Shaping a minibinder against a WHG domain protein

The target is a WHG domain-containing protein from Extibacter muris, and the sequence used here may be a single domain of it. The binding site is a largely helical surface where aromatic and aliphatic side chains lie among polar and charged ones.

Target sequence: MIFGWKQMDRTMTDAAVCVSGYEALEAICRAFYQYATENPGVFNAMLWYNKFQSEETQNATEGMFSMIYRVFSTLNISKENSDHLIRTYRGFLEGFALLVNNHAFGNPISIEESFEISLQVIIAGTKALEGKK

Starting binder, 86 residues: SSPAENLKIMLRFFVRKSPALRKFVKEEYGLDEEEFFKKLDSMSEKEADKTLAKMIRRVVKEVEKGKPDESTRRIAAMIRVVMIPH

Structure prediction before any mutation:
């Protein structure tokens, strides 16, 4: 059994495992944006659930959580800056999706282009933190 | 919406969209989708919360195997963004 083919198989099915750390971040962000804007009802339910103090649910999400830290670690980003960046990404992703879902963007420019530009701005900012304390 | 209503919205969505989570429901409860939705209507908040935690663990398992179906992969992306305690 070849260890390398298992890594390739993960790459085909989970962007955070299969590609560079930035490609993984972008894939997660795009998957979130698409699904949250396609499914505003469940997105809203999940946002407000996040305020509950369920120990079982917190424990169940730890695997997802550790994977995000693994991505930032591969990018040579400090633990402290990773914690701040998680808030940056969450604020952007959740805020942008909420504004889309509530039809809050009135300017007649492409919302999809704005999402992509904003994602690239945040990725560039993430790259600027590589190697910093 | 109330905490219990939000939980039930999530659970109903996950089972409706994800073949892996429909399989989980069959394995865990012996129920098909329709039977599970009936059970869900009568669940307490505490029961629904435990059910959500079990479904999340199944999503993690599917992702770690490296072959999640598309719906499960998308559900995982939403969990990663929204449910992280930061």
């Amino acid at each position: 059994m070849i260890f390398g083919w298992k890594q390739m198989d993960r790459t085909m099915t989970d962007a955070a495992v299969c590609v560079s750390g930035y490609e993984a971040l972008e894939a997660i962000c795009r998957a979130f944006y698409q699904y949250a804007t396609e499914n505003p009802g469940v997105f809203n339910a999940m946002l407000w659930y996040n305020k509950f103090q369920s120990e079982e649910t917190q424990n169940a999400t730890e695997g997802m959580f550790s994977m995000i830290y693994r991505v930032f670690s591969t990018l040579n980003i400090s633990k402290e800056n990773s914690d701040h960046l998680i808030r940056t990404y969450r604020g952007f992703l959740e805020g942008f999706a909420l504004l889309v879902n509530n039809h809050a963007f009135g300017n007649p420019i492409s919302i999809e282009e704005s999402f992509e530009i904003s994602l690239q701005v945040i990725i560039a900012g993430t790259k600027a933190l590589e190697g910093k304390k | 919406s109330s905490p219990a209503e939000n939980l039930k919205i999530m659970l109903r969505f996950f089972v409706r969209k994800s073949p892996a989570l429909r399989k989980f429901v069959k394995e865990e409860y012996g129920l098909d989708e329709e039977e599970f939705f009936k059970k869900l209507d009568s669940m307490s908040e505490k029961e629904a919360d435990k059910t959500l935690a079990k479904m999340i663990r199944r999503v993690v398992k599917e992702v770690e195997k490296g072959k999640p179906d598309e719906s499960t992969r998308r559900i995982a992306a939403m969990i990663r963004v929204v449910m992280i305690p930061h």

The binder meets this site with helices 1, 4 and 5 and its C-terminal loop. All structures and binding outcomes here are computed, and none is measured in the laboratory. Each candidate is made from, and compared with, the current lead, which at first is the starting binder. Mutations are always in the binder, and the target's residues are labelled as such.

Candidate 1. In the I56Q+I84W+H86Q variant, predicted binding is far weaker than in the current lead. In the lead, I56 in helix 4 rests against target A60 and T61. In the terminal loop, I84 meets target F65, and H86 hydrogen-bonds to target Y69. The variant cannot be placed reliably, so its contacts are unknown. A polar group at 56, extra bulk at 84 or loss of the histidine ring could each be responsible.

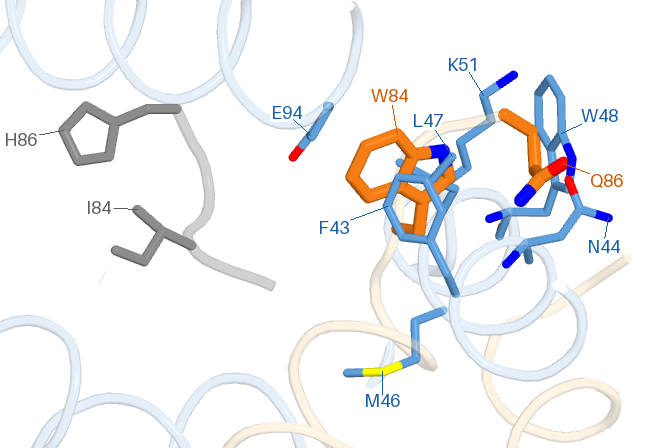
I84W and H86Q laid onto the earlier design's pose near target F43, M46, L47 and W48, with old side chains gray, new ones orange and target residues blue. The close-ups each come from a single predicted structure, whose polar contacts are dashed; the discussion ignores those that don't recur across predictions.

Candidate 2. For N6D+R73K, the predicted strength of binding stays about the same. In helix 1, D6 lies against target A45 just as the similarly shaped asparagine does. In helix 5, R73 only grazes target T13 and A31, and lysine finds no lasting partner. These peripheral positions appear to tolerate such modest changes. The lead is unchanged.

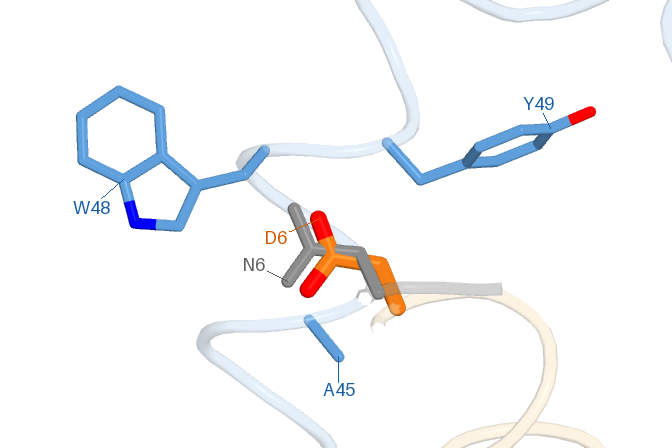
N6D beside target A45, W48 and Y49.

Candidate 3. What I75Y+V81L does is sharply reduce predicted binding. Both positions lie in helix 5. I75 hardly reaches target Y35, whereas V81 nestles against target F32, L93 and E94, with its backbone hydrogen-bonded to target R90. No dependable pose emerges for the variant. Leucine may reach too far for the space that valine fills, though the bulky tyrosine could also disturb the fit.

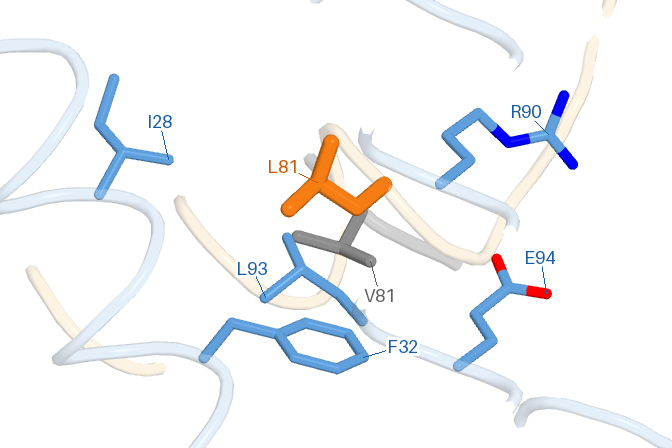
V81L among target I28, F32, R90, L93 and E94.

Candidate 4. In the L52Q+H86Q variant, the modelled bond with the target is much weaker than in the current lead. L52 in helix 4 normally lies against target Y49, while H86 touches target F65 and I86 and hydrogen-bonds to target Y69 and R90. The variant's position is too uncertain to interpret. Glutamine would replace a nonpolar contact at 52 and a flat ring at 86. H86Q also appears in candidate 1, which makes it suspect, but it is not tested alone.

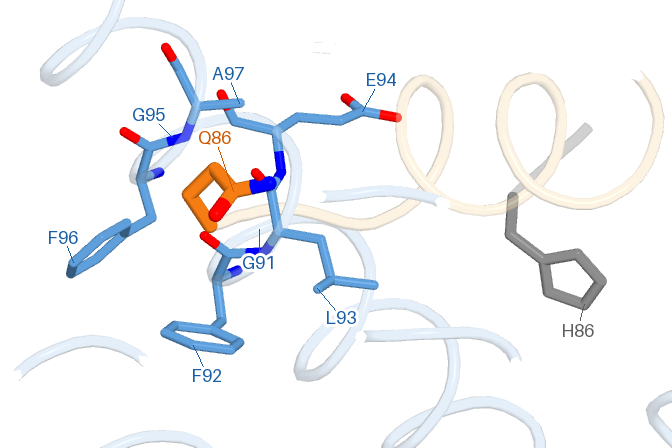
H86Q laid onto the earlier design's pose, with target F92, L93, E94 and F96.

Candidate 5. For K65L+M83L, the predicted strength of binding grows. Position 65 in helix 4 has no stable contact with the target as either residue. In helix 5, L83 keeps methionine's contacts with target M46 and Y49. Elsewhere, binder V63 reaches target M67, and the backbone of binder V82 gains a hydrogen bond to target K51. Leucine is less flexible than methionine and may settle this nonpolar patch, although K65L could help indirectly. Both mutations enter the lead.

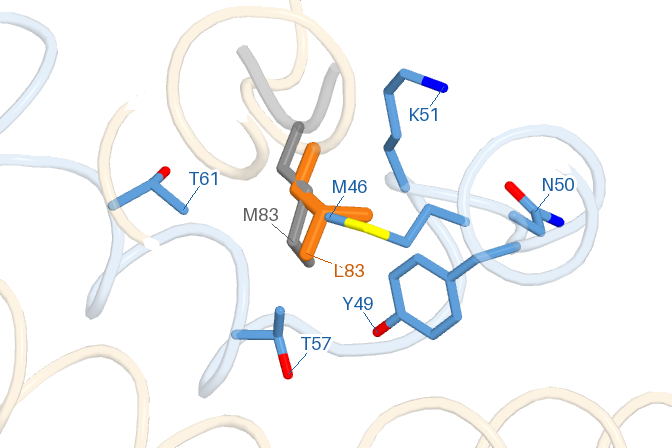
M83L beside target M46, Y49, N50 and K51.

Candidate 6. E45Y+K50E+A53G greatly reduces predicted binding. All three positions are in helix 4, where E45 hydrogen-bonds to target Q53, K50 lies against target E56, and A53 touches target E56 and T57. The variant has no trustworthy pose. Plausibly, glutamate at 50 repels target E56, glycine loosens the helix, or tyrosine cannot replace the hydrogen bond.

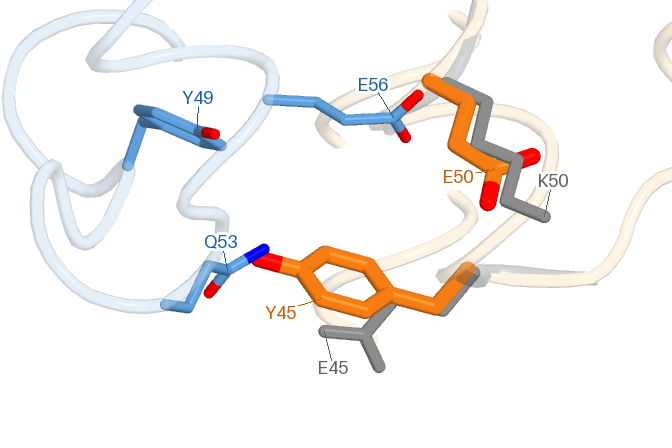
E45Y and K50E laid onto the earlier design's pose near target Y49, Q53 and E56.

Candidate 7. In the M10I+R80I variant, predicted binding is stronger than in the current lead. In helix 1, position 10 shifts from target M46 and Y49 to target A45 and M46. In helix 5, R80 lies against target I28 and M64, and isoleucine keeps these while adding target F3 and I68. Such nonpolar surroundings should suit a hydrocarbon side chain better than a charged one, though the two mutations share the credit. Both are carried forward.

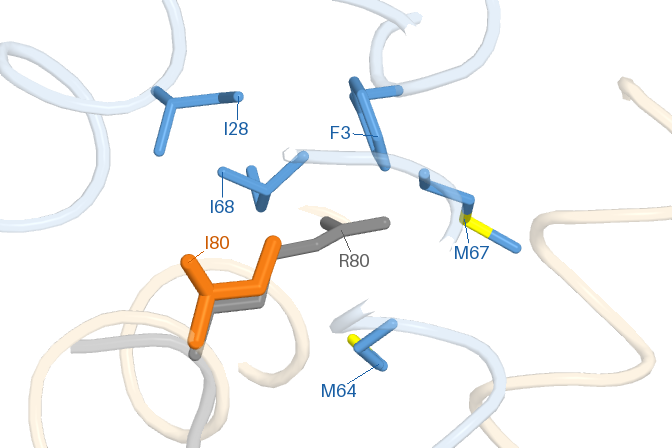
R80I among target F3, I28, M64, M67 and I68.

Candidate 8. For I10A+V60I+V81I, the predicted strength of binding shrinks greatly. I10 rests against target A45 and M46, but alanine only brushes target V42 and M46. I60 in helix 4 keeps valine's contacts with target G63 and M64, and I81 keeps its neighbours while also pressing on target R90. Lost packing at 10 is the most visible cost, although the larger side chains at 60 and 81 may add crowding.

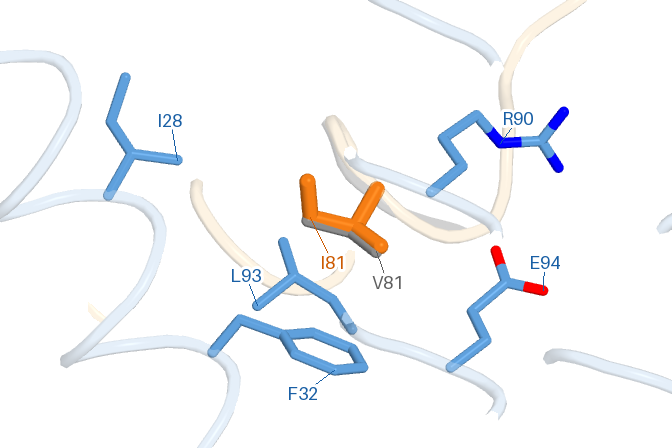
V81I among target I28, F32, R90, L93 and E94.

Candidate 9. The effect of M78R+V82I is a large drop in predicted binding. In helix 5, M78 fills a nonpolar hollow formed by target F32, Y35, A36, F43 and M46. Arginine retains only target Y35 and M46. I82 loses valine's contact with target L47, and its backbone hydrogen-bonds to target N50 instead of K51 and R90. A charge in the hollow and extra bulk nearby probably unseat this part of the helix.

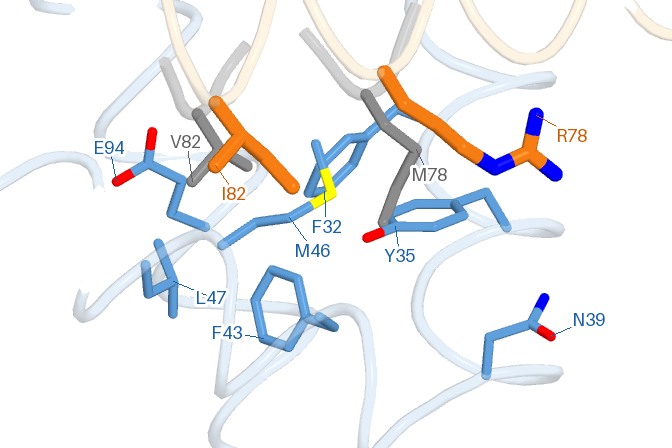
V82I and M78R near target F32, Y35, F43, M46 and L47.

Candidate 10. In the V81A+I84V variant, the computed bond with the target is weaker than in the current lead. A81 still touches target F32 but no longer reaches target L93 or E94. V84 keeps target F65 and loses target M64. Both backbone hydrogen bonds to target R90 survive, which suggests that the cost lies in the space these smaller side chains leave unfilled.

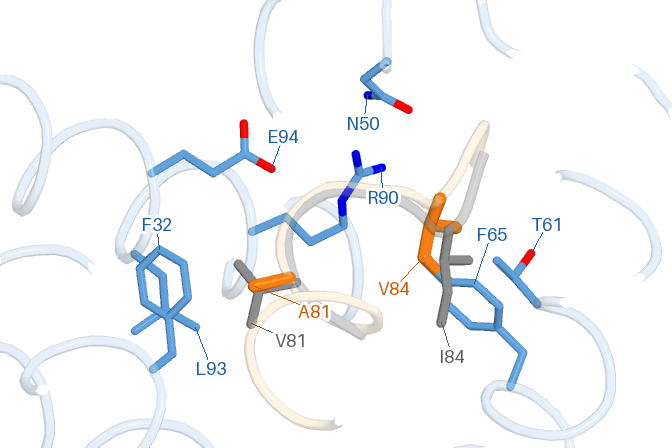
I84V and V81A near target F32, F65, R90, L93 and E94.

Candidate 11. For V81D+P85Y, the predicted strength of binding falls steeply. D81 occupies valine's place beside target F32 and L93, bringing a negative charge close to target E94. In the terminal loop, P85 touches target K51, F52 and Q58, while tyrosine keeps only the last. Binder V82 also loses its backbone hydrogen bond to target R90. Charge repulsion and a looser loop are both likely contributors.

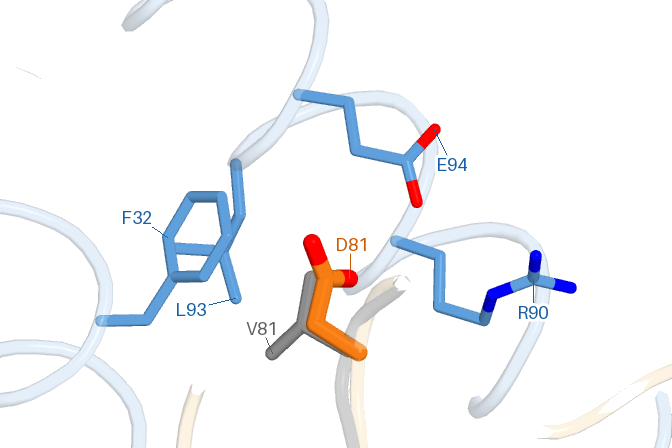
V81D beside target F32, R90, L93 and E94.

Candidate 12. What K17R+I75E does is reduce predicted binding. K17 in helix 1 skims target Y35 and N39, and arginine forms a hydrogen bond to target N39. E75, like isoleucine, hardly touches target Y35. These contacts do not explain the decline. Binder I79 and V82 lose contact with target M64 and F32, respectively, so the charge at 75 may disturb helix 5 indirectly.

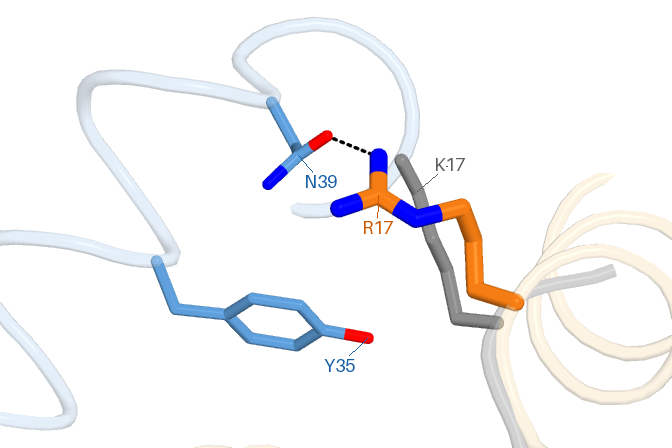
K17R beside target Y35 and N39.

Candidate 13. In the A53D+V59I+S71V variant, predicted binding is weaker than in the current lead. Where alanine simply touches target E56, D53 adds a contact with target A60 and a hydrogen bond to target T57, but also brings like charges together. I59 in helix 4 still meets target M64, and position 71 in helix 5 remains at the fringe of target Y35. Repulsion from target E56 may outweigh the new hydrogen bond.

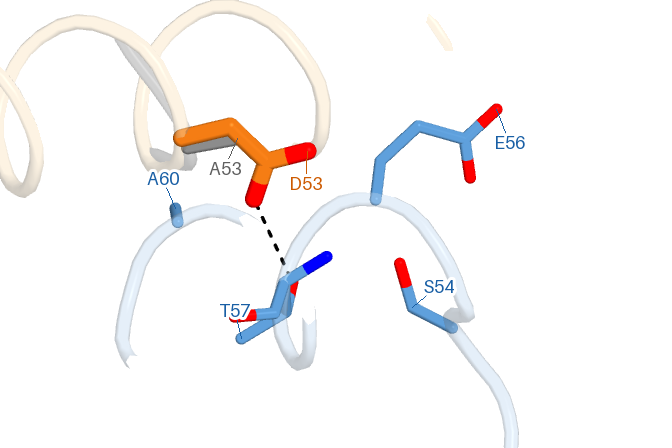
A53D near target S54, E56, T57 and A60.

Candidate 14. For F14N+R57H, the modelled strength of binding shrinks considerably. F14 in helix 1 makes only glancing contact with target M46, and asparagine instead hydrogen-bonds to target Y35. H57 in helix 4 lies against target A60, as arginine does. The contacts do not account for so large a loss. Phenylalanine may support the binder's own fold, or arginine's charge may complement nearby target E56.

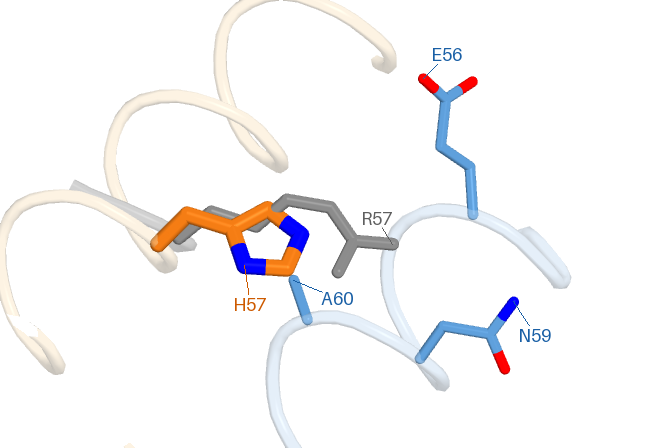
R57H beside target E56, N59 and A60.

Candidate 15. V63T+R74E lowers predicted binding by a wide margin. V63 in helix 4 touches target F3 and M67, and the more polar threonine keeps only target M67. In helix 5, E74 still lies against target Y35 but loses arginine's salt bridge to target E38. Lost nonpolar contact and an acid near that glutamate are both plausible costs, and the pair does not show whether the salt bridge itself matters.

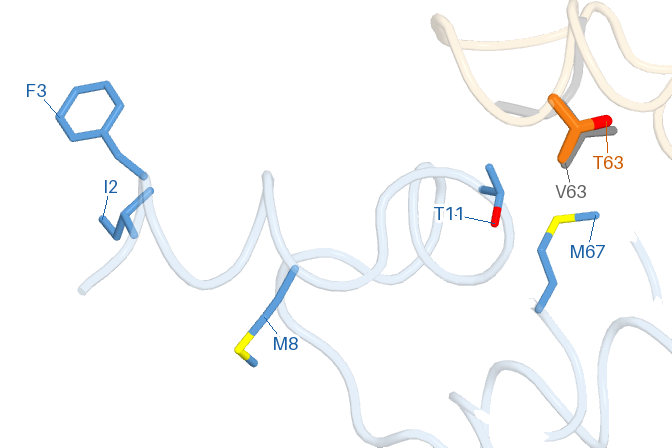
V63T near target I2, F3, M8 and M67.

Candidate 16. In the D49E+T51A+R74G variant, the predicted bond with the target is stronger than in the current lead. In helix 4, the longer E49 preserves aspartate's hydrogen bonds to target Y49 and S54 and also packs against both. Position 51 stays out of steady contact. G74 gives up the salt bridge and scarcely touches the target, while binder E70 now lies against target Y35 and hydrogen-bonds to it. Removing arginine may make room for this contact, and the salt bridge appears dispensable. All three mutations join the lead.

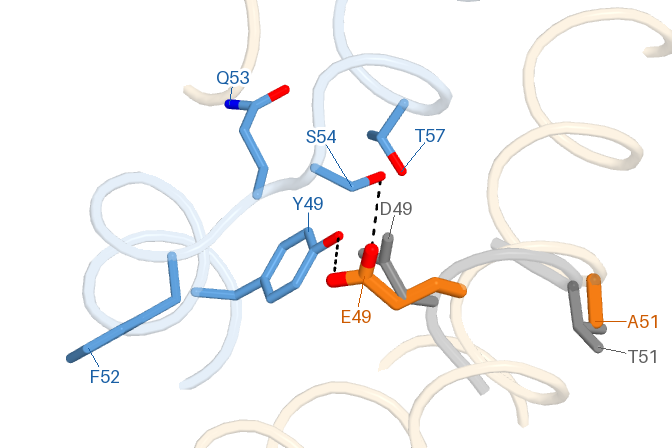
D49E and T51A near target Y49, F52, Q53, S54 and T57.

Candidate 17. For L7A+M78F, the predicted strength of binding shrinks. A7 in helix 1 still touches target Y49, though with a smaller side chain. F78 adds target F32 and A36 to methionine's contacts, but binder E49 and E70 lose their hydrogen bonds to the target. The rigid ring may shift the binder, or alanine may cover target Y49 less well. More contacts at one position do not guarantee a better interface.

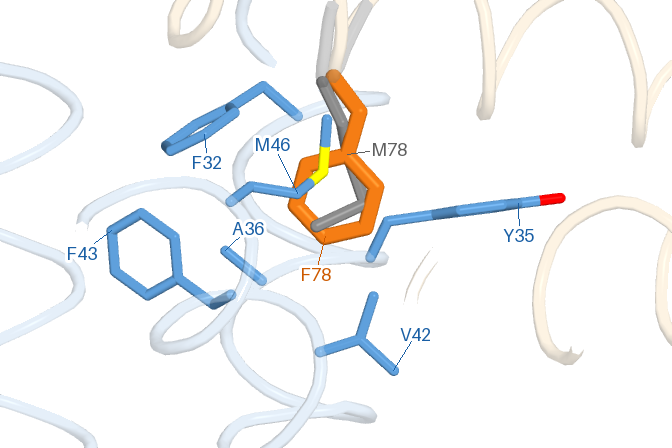
M78F among target F32, Y35, A36, F43 and M46.

Candidate 18. V60A+E64H leaves predicted binding about as it is. In helix 4, alanine at 60 keeps target M64 but loses target G63. Position 64 stays marginal, brushing target D9 instead of M67. Binder V63 gains contact with target W5, while binder E49 loses its hydrogen bonds, so those bonds alone are unlikely to explain candidate 17. This end of the helix seems to tolerate a smaller side chain. The lead is unchanged.

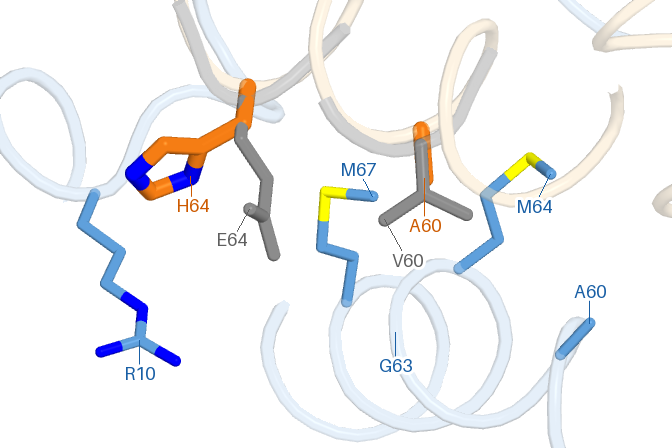
V60A and E64H near target R10, G63, M64 and M67.

Candidate 19. In the E70P+G74A variant, predicted binding is weaker than in the current lead. Proline at 70 loses both the packing and the hydrogen bond that glutamate makes with target Y35. A74 now touches that tyrosine, where glycine hardly does, but this apparently fails to compensate. The result fits a useful role for E70, although proline may also distort helix 5.

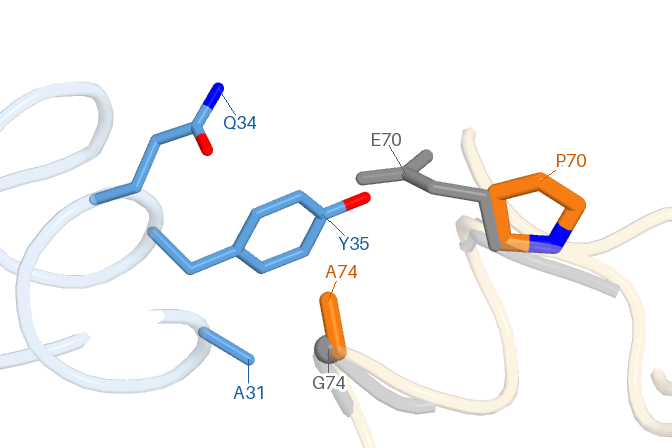
G74A and E70P beside target A31, Q34 and Y35.

The best design overall is candidate 16, which carries M10I+D49E+T51A+K65L+R74G+R80I+M83L relative to the start. Its interface is predicted with confidence, and its computed binding is far stronger than that of the starting binder.

Final binder sequence: SSPAENLKIILRFFVRKSPALRKFVKEEYGLDEEEFFKKLDSMSEKEAEKALAKMIRRVVKEVELGKPDESTRGIAAMIIVVLIPH

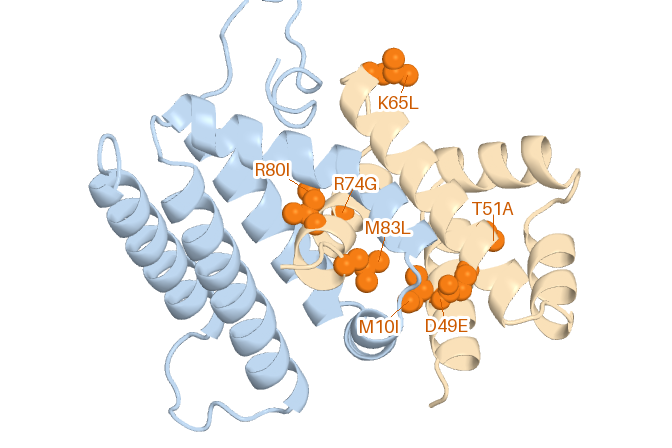
The final complex, with the target pale blue, the binder pale orange and the side chains that differ from the start as orange spheres.

Since every candidate combines mutations, the preferences at single positions remain inferences. Above all, the predictions favor closely fitted nonpolar side chains on binder helix 5: methionine at 78 against target Y35, F43 and M46, isoleucine at 80 against target I28, M64 and I68, valines at 81 and 82 with backbone hydrogen bonds to target R90, and leucine at 83 against target M46. Every candidate that replaces V81, whether with a larger, smaller or charged residue, fares worse.

Around this core, the predictions favor isoleucine at binder position 10 against target A45 and M46, nonpolar residues at 52, 56 and 63, and a terminal loop that retains I84, P85 and H86. At the edges they favor glutamate at 49 for target Y49 and S54, and glutamate at 70, paired with glycine at 74, for target Y35. They disfavor charge in the nonpolar hollow around 78, acidic residues facing target E56 or E94, and trimming the side chains at 10, 81 or 84.